Client: The target is an HxlR-family transcriptional regulator from Dyella.

Target sequence: MIQDEATTYVCPVELALQAIVGKWKPAILWELTAGARRFSELQSALPGIAHKVLSQQLAQLQRDGMVMRSEPASDAPPGYMLTLLGGTLRPALDALAQWGKAHGDRVSANAQEMNRHR

Starting nanobody, numbered sequentially: QVQLQESGGGLVQAGGSLRLSCAASGYSVSKLDVGWYRQAPGKEREFVAAIFSSGSTHYADSVKGRFTISRDNAKNTVYLQMNSLKPEDTAVYYCAAETFIDGEITMYWGQGTQVTVSS

Predicted starting complex, target first:
């Protein structure tokens, strides 16, 4: 008998973070708040991301219901855009970005140390 | 196939009000997530407001307190009540609906309705 889920603590902040946890998911979502983007545009906006990693992250964001392929409006390849649900993350992402800008000097030394050990 | 028809756009003075309508056909609006987007000339289309199938609503910061999204299931229509309009609200407003068909999310768009706010 599997009983583990009955003991799992889940707070509302943790539930929200499940939608965006990871090195690249918040950055991808943030870029898409400005509008639909083609794969190459996302890769260019995210320096250091490998093609395979971006592809995997986009696939997971689609499975999570945050991102979808945009409708082709022309002969150009379809891109990616936020779903309505994904778009509701914008105020939370804005708040996190503002916090990061305000405290970046204090936080950046700790983040650089963590990134060096990846 | 979902079809969306916007109406209610027009010219209005700053401080005025306008109500946009998005009539849906081909699917019950009560089972859709429906949103309003807008696009000003030379700018990317941006989110304005959404009403989810659950009835919950969400608004862009720029319109909170001024715009109200609502749904009338009997008329299969979603409304955007726009109050305290500003020249910055000038744009083509698009209704969009999301469905989950064959395991995919599909977004359907209306044709757009022009809103012009004069100062």
């Amino acid at each position: 008998m599997i009983q583990d889920e009955a003991t799992t603590y889940v707070c509302p902040v943790e539930l929200a973070l499940q939608a965006i946890v990871g090195k690249w998911k918040p950055a991808i979502l943030w870029e898409l708040t400005a509008g639909a983007r083609r794969f190459s545009e996302l890769q260019s906006a995210l320096p250091g991301i490998a093609h395979k990693v971006l592809s995997q992250q986009l696939a997971q964001l689609q499975r999570d219901g945050m991102v979808m392929r945009s409708e082709p409006a022309s002969d150009a390849p379809p891109g990616y855009m936020l779903t309505l649900l994904g778009g509701t993350l914008r105020p939370a992402l804005d708040a996190l970005a503002q916090w990061g800008k305000a405290h970046g000097d204090r936080v950046s030394a700790n983040a650089q140390e963590m990134n060096r050990h990846r | 196939q979902v079809q969306l028809q916007e109406s209610g756009g027009g010219l209005v003075q700053a401080g005025g009000s306008l109500r946009l309508s998005c009539a849906a056909s081909g699917y019950s609006v009560s089972k859709l997530d429906v949103g309003w987007y807008r696009q000003a000339p030379g700018k990317e289309r941006e989110f304005v407001a959404a009403i989810f199938s659950s009835g919950s609503t969400h608004y862009a910061d720029s319109v909170k307190g001024r715009f109200t999204i609502s749904r009338d299931n009997a008329k299969n229509t979603v409304y955007l009540q726009m109050n305290s309009l500003k020249p910055e609200d000038t744009a083509v407003y698009y209704c969009a609906a999301e469905t989950f068909i064959d395991g995919e999310i599909t977004m359907y768009w209306g044709q757009g309705t022009q809103v012009t706010v004069s100062s």

Consultant: All structures and effects here are predicted by a model, with no binding measurements behind them.

Client: What happens in the first trial, with E98D and I101R in the binder's CDR3?

Consultant: Predicted binding is essentially unchanged, so the start remains the current lead. The shorter D98 loses contact with target T83 but still touches target L84 and hydrogen-bonds to its backbone. Position 101 makes no lasting contact as either residue.

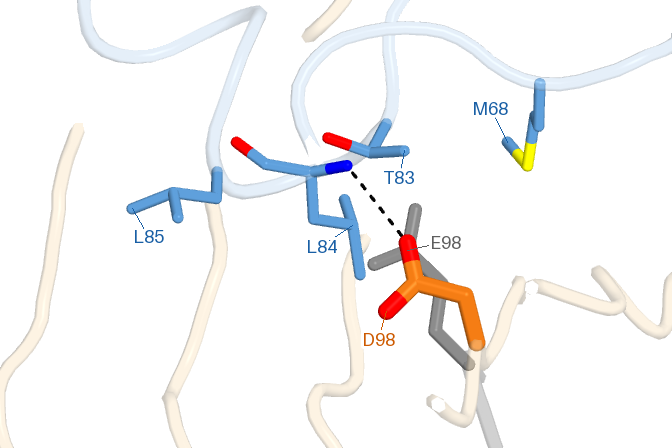
E98D beside target M68, T83, L84 and L85, with the old side chain gray, the new one orange and target residues blue. The close-ups each come from a single predicted structure, whose polar contacts are dashed; the discussion ignores those that don't recur across predictions.

Client: And V34L, in CDR1?

Consultant: It leaves predicted binding about the same and is not kept. Both side chains only graze target L84. Binder Y37 gains hydrogen bonds to the backbone of target L82 and L84, and binder A50 meets that same L84, while the salt bridge from binder E44 to target R37 is lost.

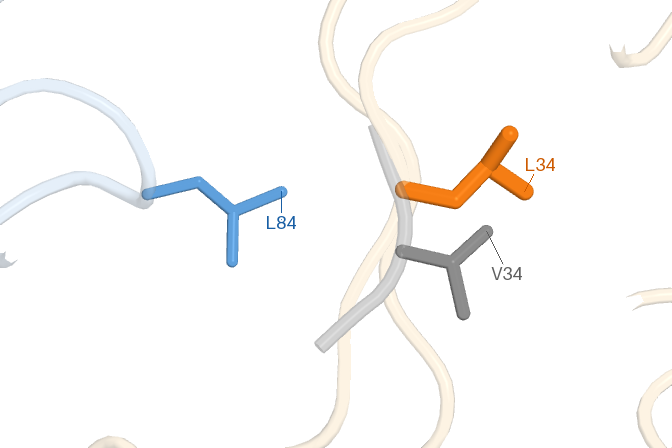
V34L beside target L84.

Client: What does E98L do?

Consultant: Predicted binding is greatly reduced. E98 lies against target T83 and L84 and hydrogen-bonds to the latter's backbone, whereas the variant has no reliable bound arrangement. Leucine's side chain cannot make that bond, and its branched, nonpolar bulk may fit poorly beside a polar backbone.

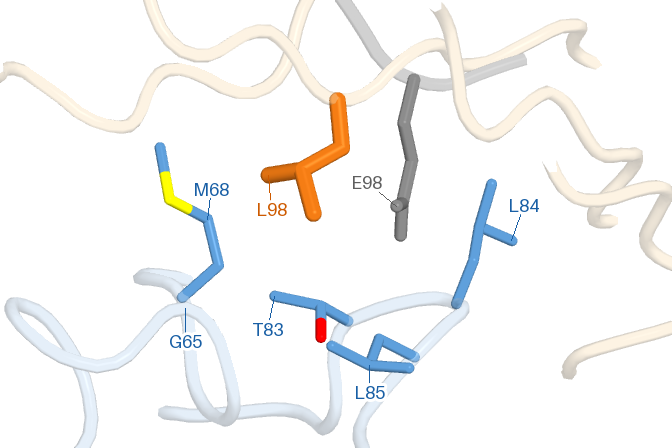
E98L among target G65, M68, T83, L84 and L85.

Client: How about G35K in CDR1 with M107T in CDR3?

Consultant: The pair sharply reduces predicted binding. In the current lead, G35 just reaches target L84 and M107 rests on target M68; the variant cannot be placed with confidence. Lysine may be too large for the glycine's space, but this trial does not separate the substitutions.

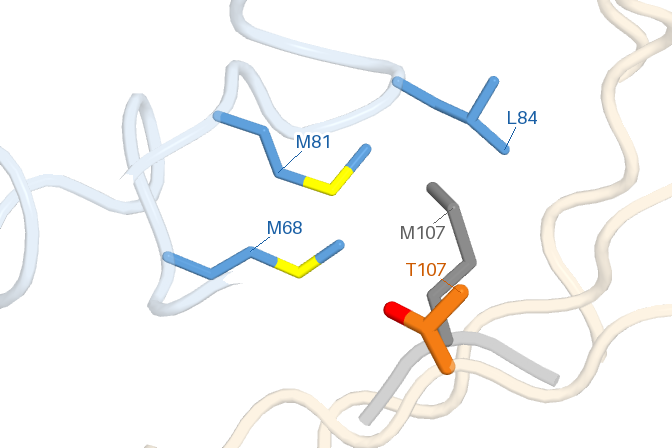
M107T near target M68, M81 and L84, with the variant laid onto the earlier design's pose.

Client: What about F52I in CDR2 together with E98A?

Consultant: Predicted binding holds about level, and neither is carried forward. I52 keeps target L84 and T88 but loses L85, while A98 gives up the hydrogen bond and most of its packing. New contacts from binder D33 to target L84 and binder F100 to target L85 may compensate. The hydrogen bond therefore looks dispensable, at least in this combination.

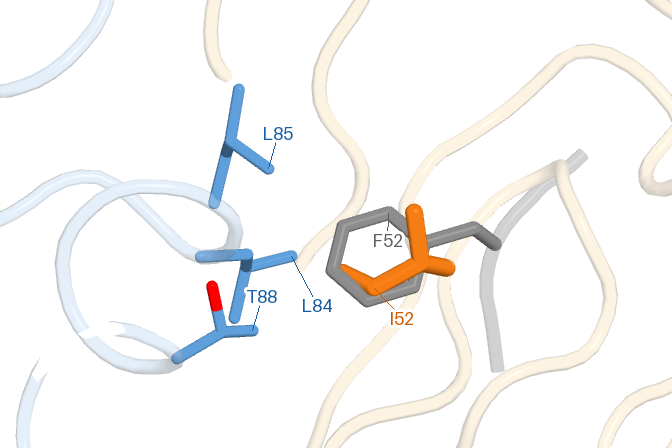
F52I beside target L84, L85 and T88.

Client: And G35R by itself?

Consultant: There is a large reduction in predicted binding, and no dependable pose emerges. Glycine, with no side chain, sits at the edge of target L84. A long, charged arginine probably intrudes on the space that leucine needs.

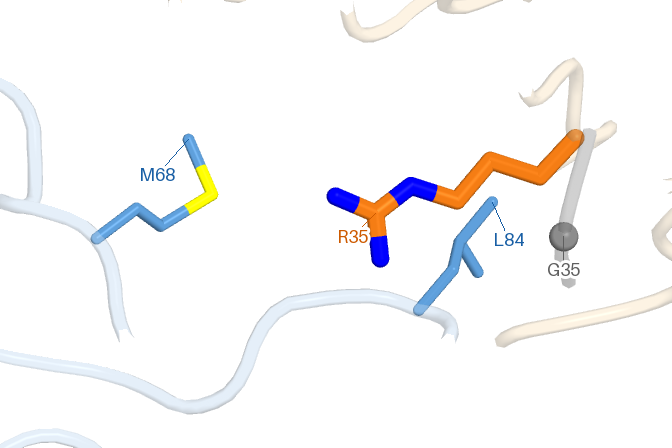
G35R near target M68 and L84.

Client: What comes of A50F, in CDR2?

Consultant: Predicted binding falls steeply. The small A50 only brushes target L84, and with phenylalanine the binder has no convincing placement. The likely reason is crowding: a light contact need not mean there is room for a ring.

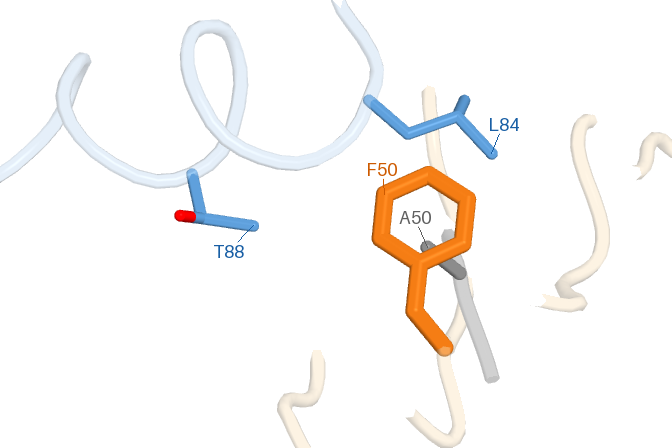
A50F near target L84 and T88.

Client: How does G35D with F52Y fare?

Consultant: This trial greatly reduces predicted binding. G35 borders target L84 and F52 covers target L84, L85 and T88, but the variant's pose is too uncertain to assign contacts. Both substitutions add size and polarity near a hydrophobic patch, so either could contribute.

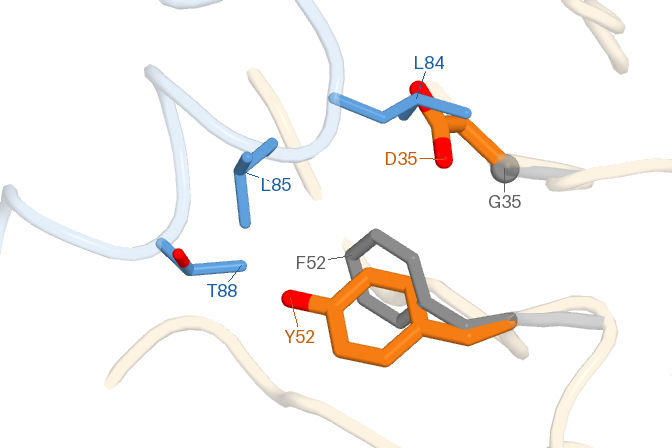
F52Y and G35D near target L84, L85 and T88, with the variant laid onto the earlier design's pose.

Client: What about F52H alone?

Consultant: Predicted binding is about unchanged, so the start is still the current lead. H52 retains target L84 and T88 but not L85. The pose shifts, breaking binder E44's salt bridge, while binder D33, Y37 and H58 gain contacts with target L84, the L82 backbone and G87, respectively. These changes may offset one another.

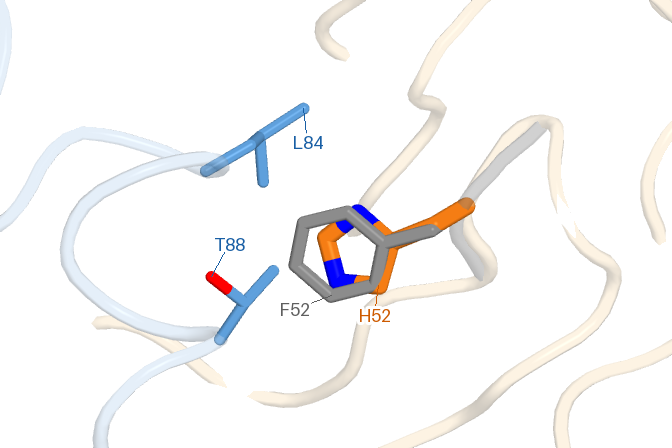
F52H beside target L84 and T88, with the old binder laid onto the new pose.

Client: And I105T, in CDR3?

Consultant: Predicted binding is improved, and this variant becomes the current lead. Isoleucine touches target G65 and T83; threonine keeps T83 and trades G65 for target M68. Binder E98 also reaches M68, and binder D61 no longer sits near the like-charged target D94. A smaller, more polar residue may let the loop settle better.

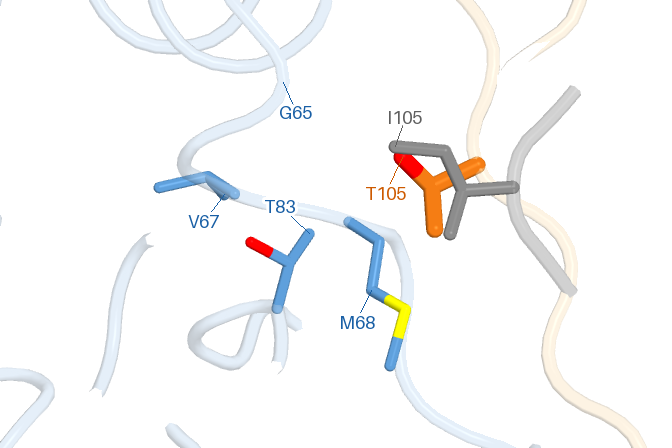
I105T among target G65, V67, M68 and T83.

Client: With T105 in place, what does D33V in CDR1 do?

Consultant: It reduces predicted binding substantially. Valine packs against target L84, which aspartate only skims, but the pose moves. Although binder Y37 gains contacts, binder F52, E98 and F100 lose target L84, M68 and G65, respectively. The closer hydrophobic contact seems to come at the expense of the wider fit.

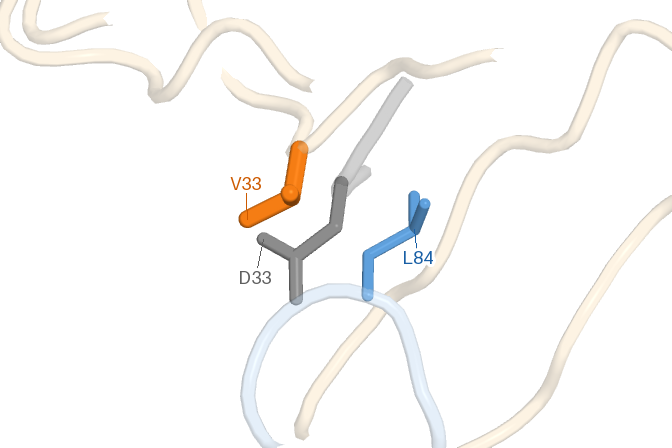
D33V beside target L84.

Client: What about G35D on its own?

Consultant: Predicted binding is greatly reduced, and glycine's light touch on target L84 gives way to no trustworthy pose. Since aspartate and arginine each do this alone, the sign of the charge is unlikely to be the issue. Added bulk or any buried charge could explain both.

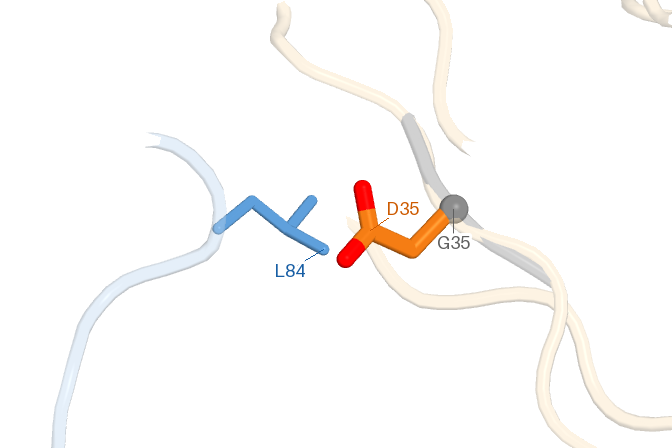
G35D near target L84, with the variant laid onto the earlier design's pose.

Client: And D33S?

Consultant: That substitution reduces predicted binding. Serine, like aspartate, hardly reaches target L84, yet binder E98 and T105 both lose target M68. D33 may help position CDR3 indirectly, though its own target contact does not explain the result.

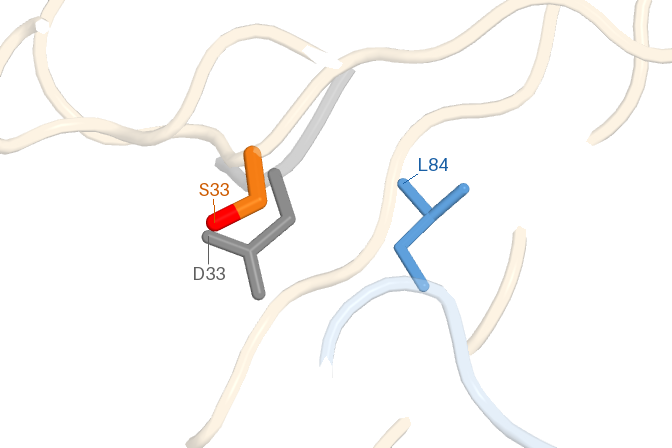
D33S beside target L84.

Client: What happens with F52Y and H58L, both in CDR2?

Consultant: Together they reduce predicted binding. Y52 keeps target L84 and T88 and adds a hydrogen bond to the L84 backbone, but loses target L85. Position 58 moves from target T88 to G87 and P91. The shifted pose gains some contacts elsewhere, but CDR3 loses packing on target M68 and G65, which may outweigh them. Neither substitution can be singled out.

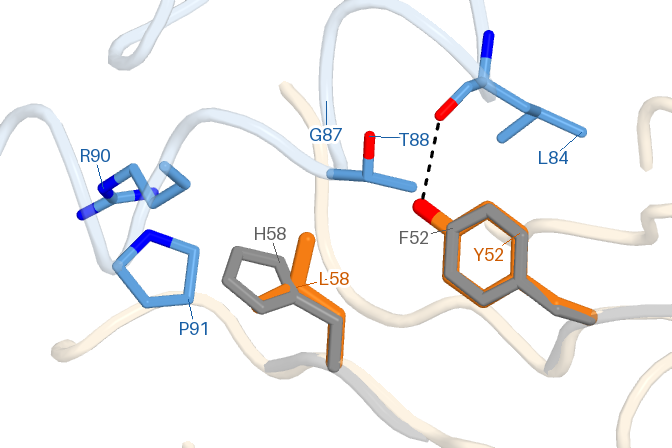
F52Y and H58L near target L84, G87, T88, R90 and P91, with the old binder laid onto the new pose.

Client: How does M107R in CDR3 compare?

Consultant: It improves predicted binding and joins T105 in the current lead. Arginine lies against target M68 as methionine does, while binder E98 loses its contact there. Arginine's long stem may preserve the packing with its charged tip in water, but the contacts do not account for the gain.

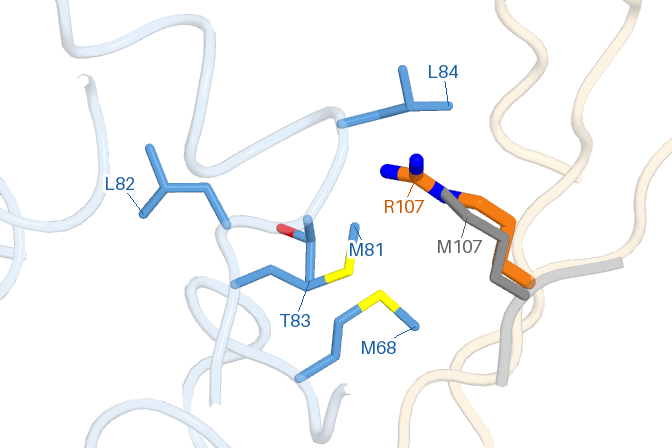
M107R among target M68, M81, L82, T83 and L84.

Client: What about E98V on that background?

Consultant: A large reduction in predicted binding follows. Glutamate's contacts with target T83 and L84 give way to an unresolved pose. Alanine also lacks the hydrogen bond yet is tolerated alongside F52I, so the trouble with valine and leucine is plausibly their branched, nonpolar bulk.

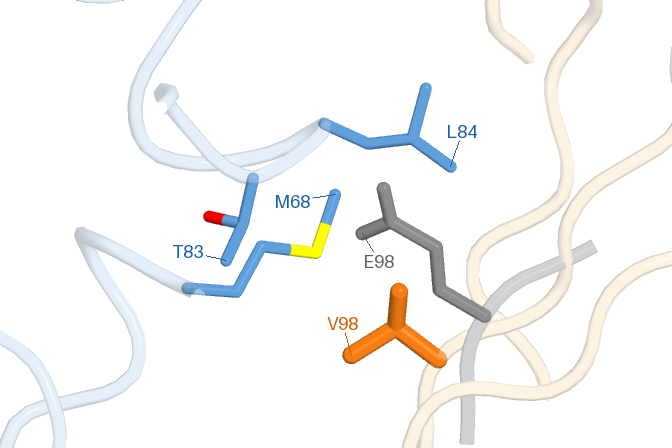
E98V near target M68, T83 and L84.

Client: And D33W?

Consultant: Predicted binding drops sharply. Tryptophan rests on target L85, replacing aspartate's faint contact with target L84, and that alone does not explain the drop. With valine and serine also scoring below aspartate, its charge or shape may matter to the binder's own loops.

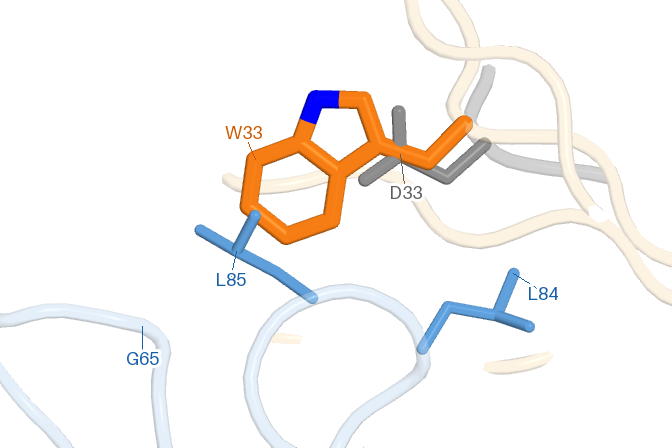
D33W near target G65, L84 and L85.

Client: What does F52M with E98D give?

Consultant: Predicted binding is improved, and both enter the current lead. M52 keeps target L84, L85 and T88. D98 lets go of target T83 but retains the packing and backbone hydrogen bond at target L84, which binder D33 now also packs against. Flexible methionine and shorter aspartate may fit more snugly around that leucine, although neither substitution is tested alone.

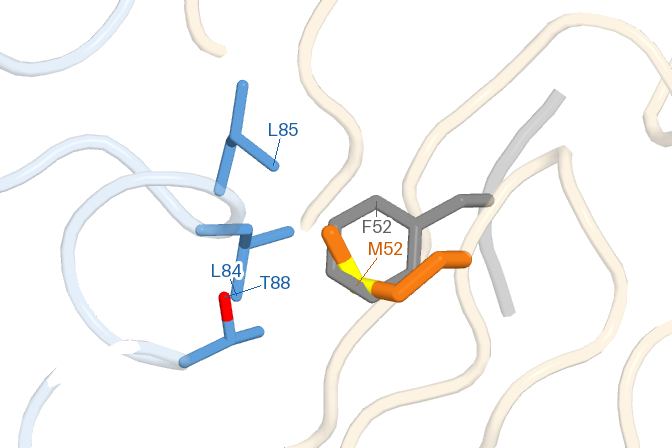
F52M beside target L84, L85 and T88.

Client: And M52Y with F100Q, in CDR3?

Consultant: The combination greatly reduces predicted binding. Y52 again gains a hydrogen bond to the target L84 backbone and loses target L85. F100 spreads over target R63, D64 and G65, whereas Q100 offers only a hydrogen bond to the R63 backbone. The new bonds apparently do not repay the lost packing, though each substitution's share is unknown.

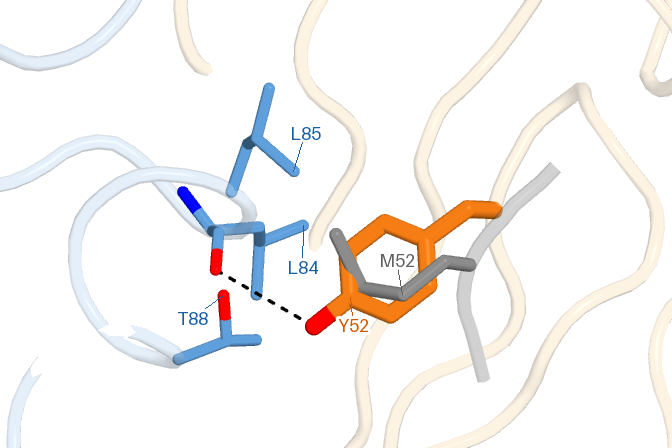
M52Y beside target L84, L85 and T88.

Client: Which design ranks highest overall?

Consultant: The one carrying F52M, E98D, I105T and M107R. Its predicted binding is greatly improved over the start, and its interface is modelled with confidence.

Final sequence: QVQLQESGGGLVQAGGSLRLSCAASGYSVSKLDVGWYRQAPGKEREFVAAIMSSGSTHYADSVKGRFTISRDNAKNTVYLQMNSLKPEDTAVYYCAADTFIDGETTRYWGQGTQVTVSS

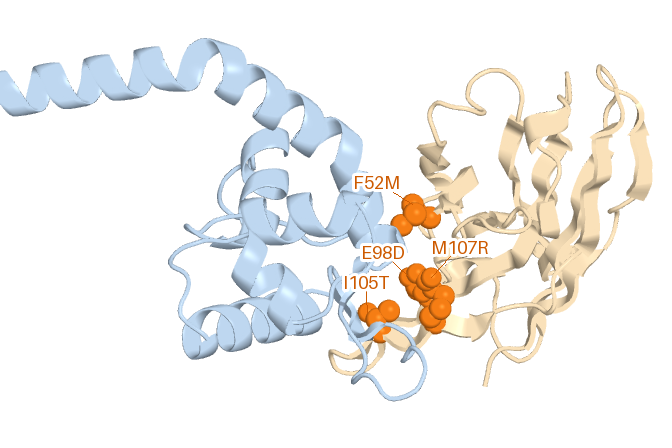
The final complex, with the target pale blue, the binder pale orange and side chains that differ from the start as orange spheres.

Client: So what does this target want from a binder?

Consultant: The predictions favor a close fit around the target's helical L84, supplied by binder D33, Y37, M52 and D98. The preferred pairing is a flexible hydrophobic residue at 52, also reaching target L85 and T88, with a short acid at 98 that bonds to the target backbone. Around that center, binder H58 meets target T88, aromatic F100 covers target R63 to G65, and framework W109 hydrogen-bonds to target E71. Beside target M68, they favor small, polar T105 and long R107.

They disfavor charged side chains in place of binder G35, a large ring at 50, leucine or valine at 98, and each replacement tried for D33. Tyrosine at 52 deserves caution too: every variant carrying it has reduced predicted binding, though always alongside another substitution.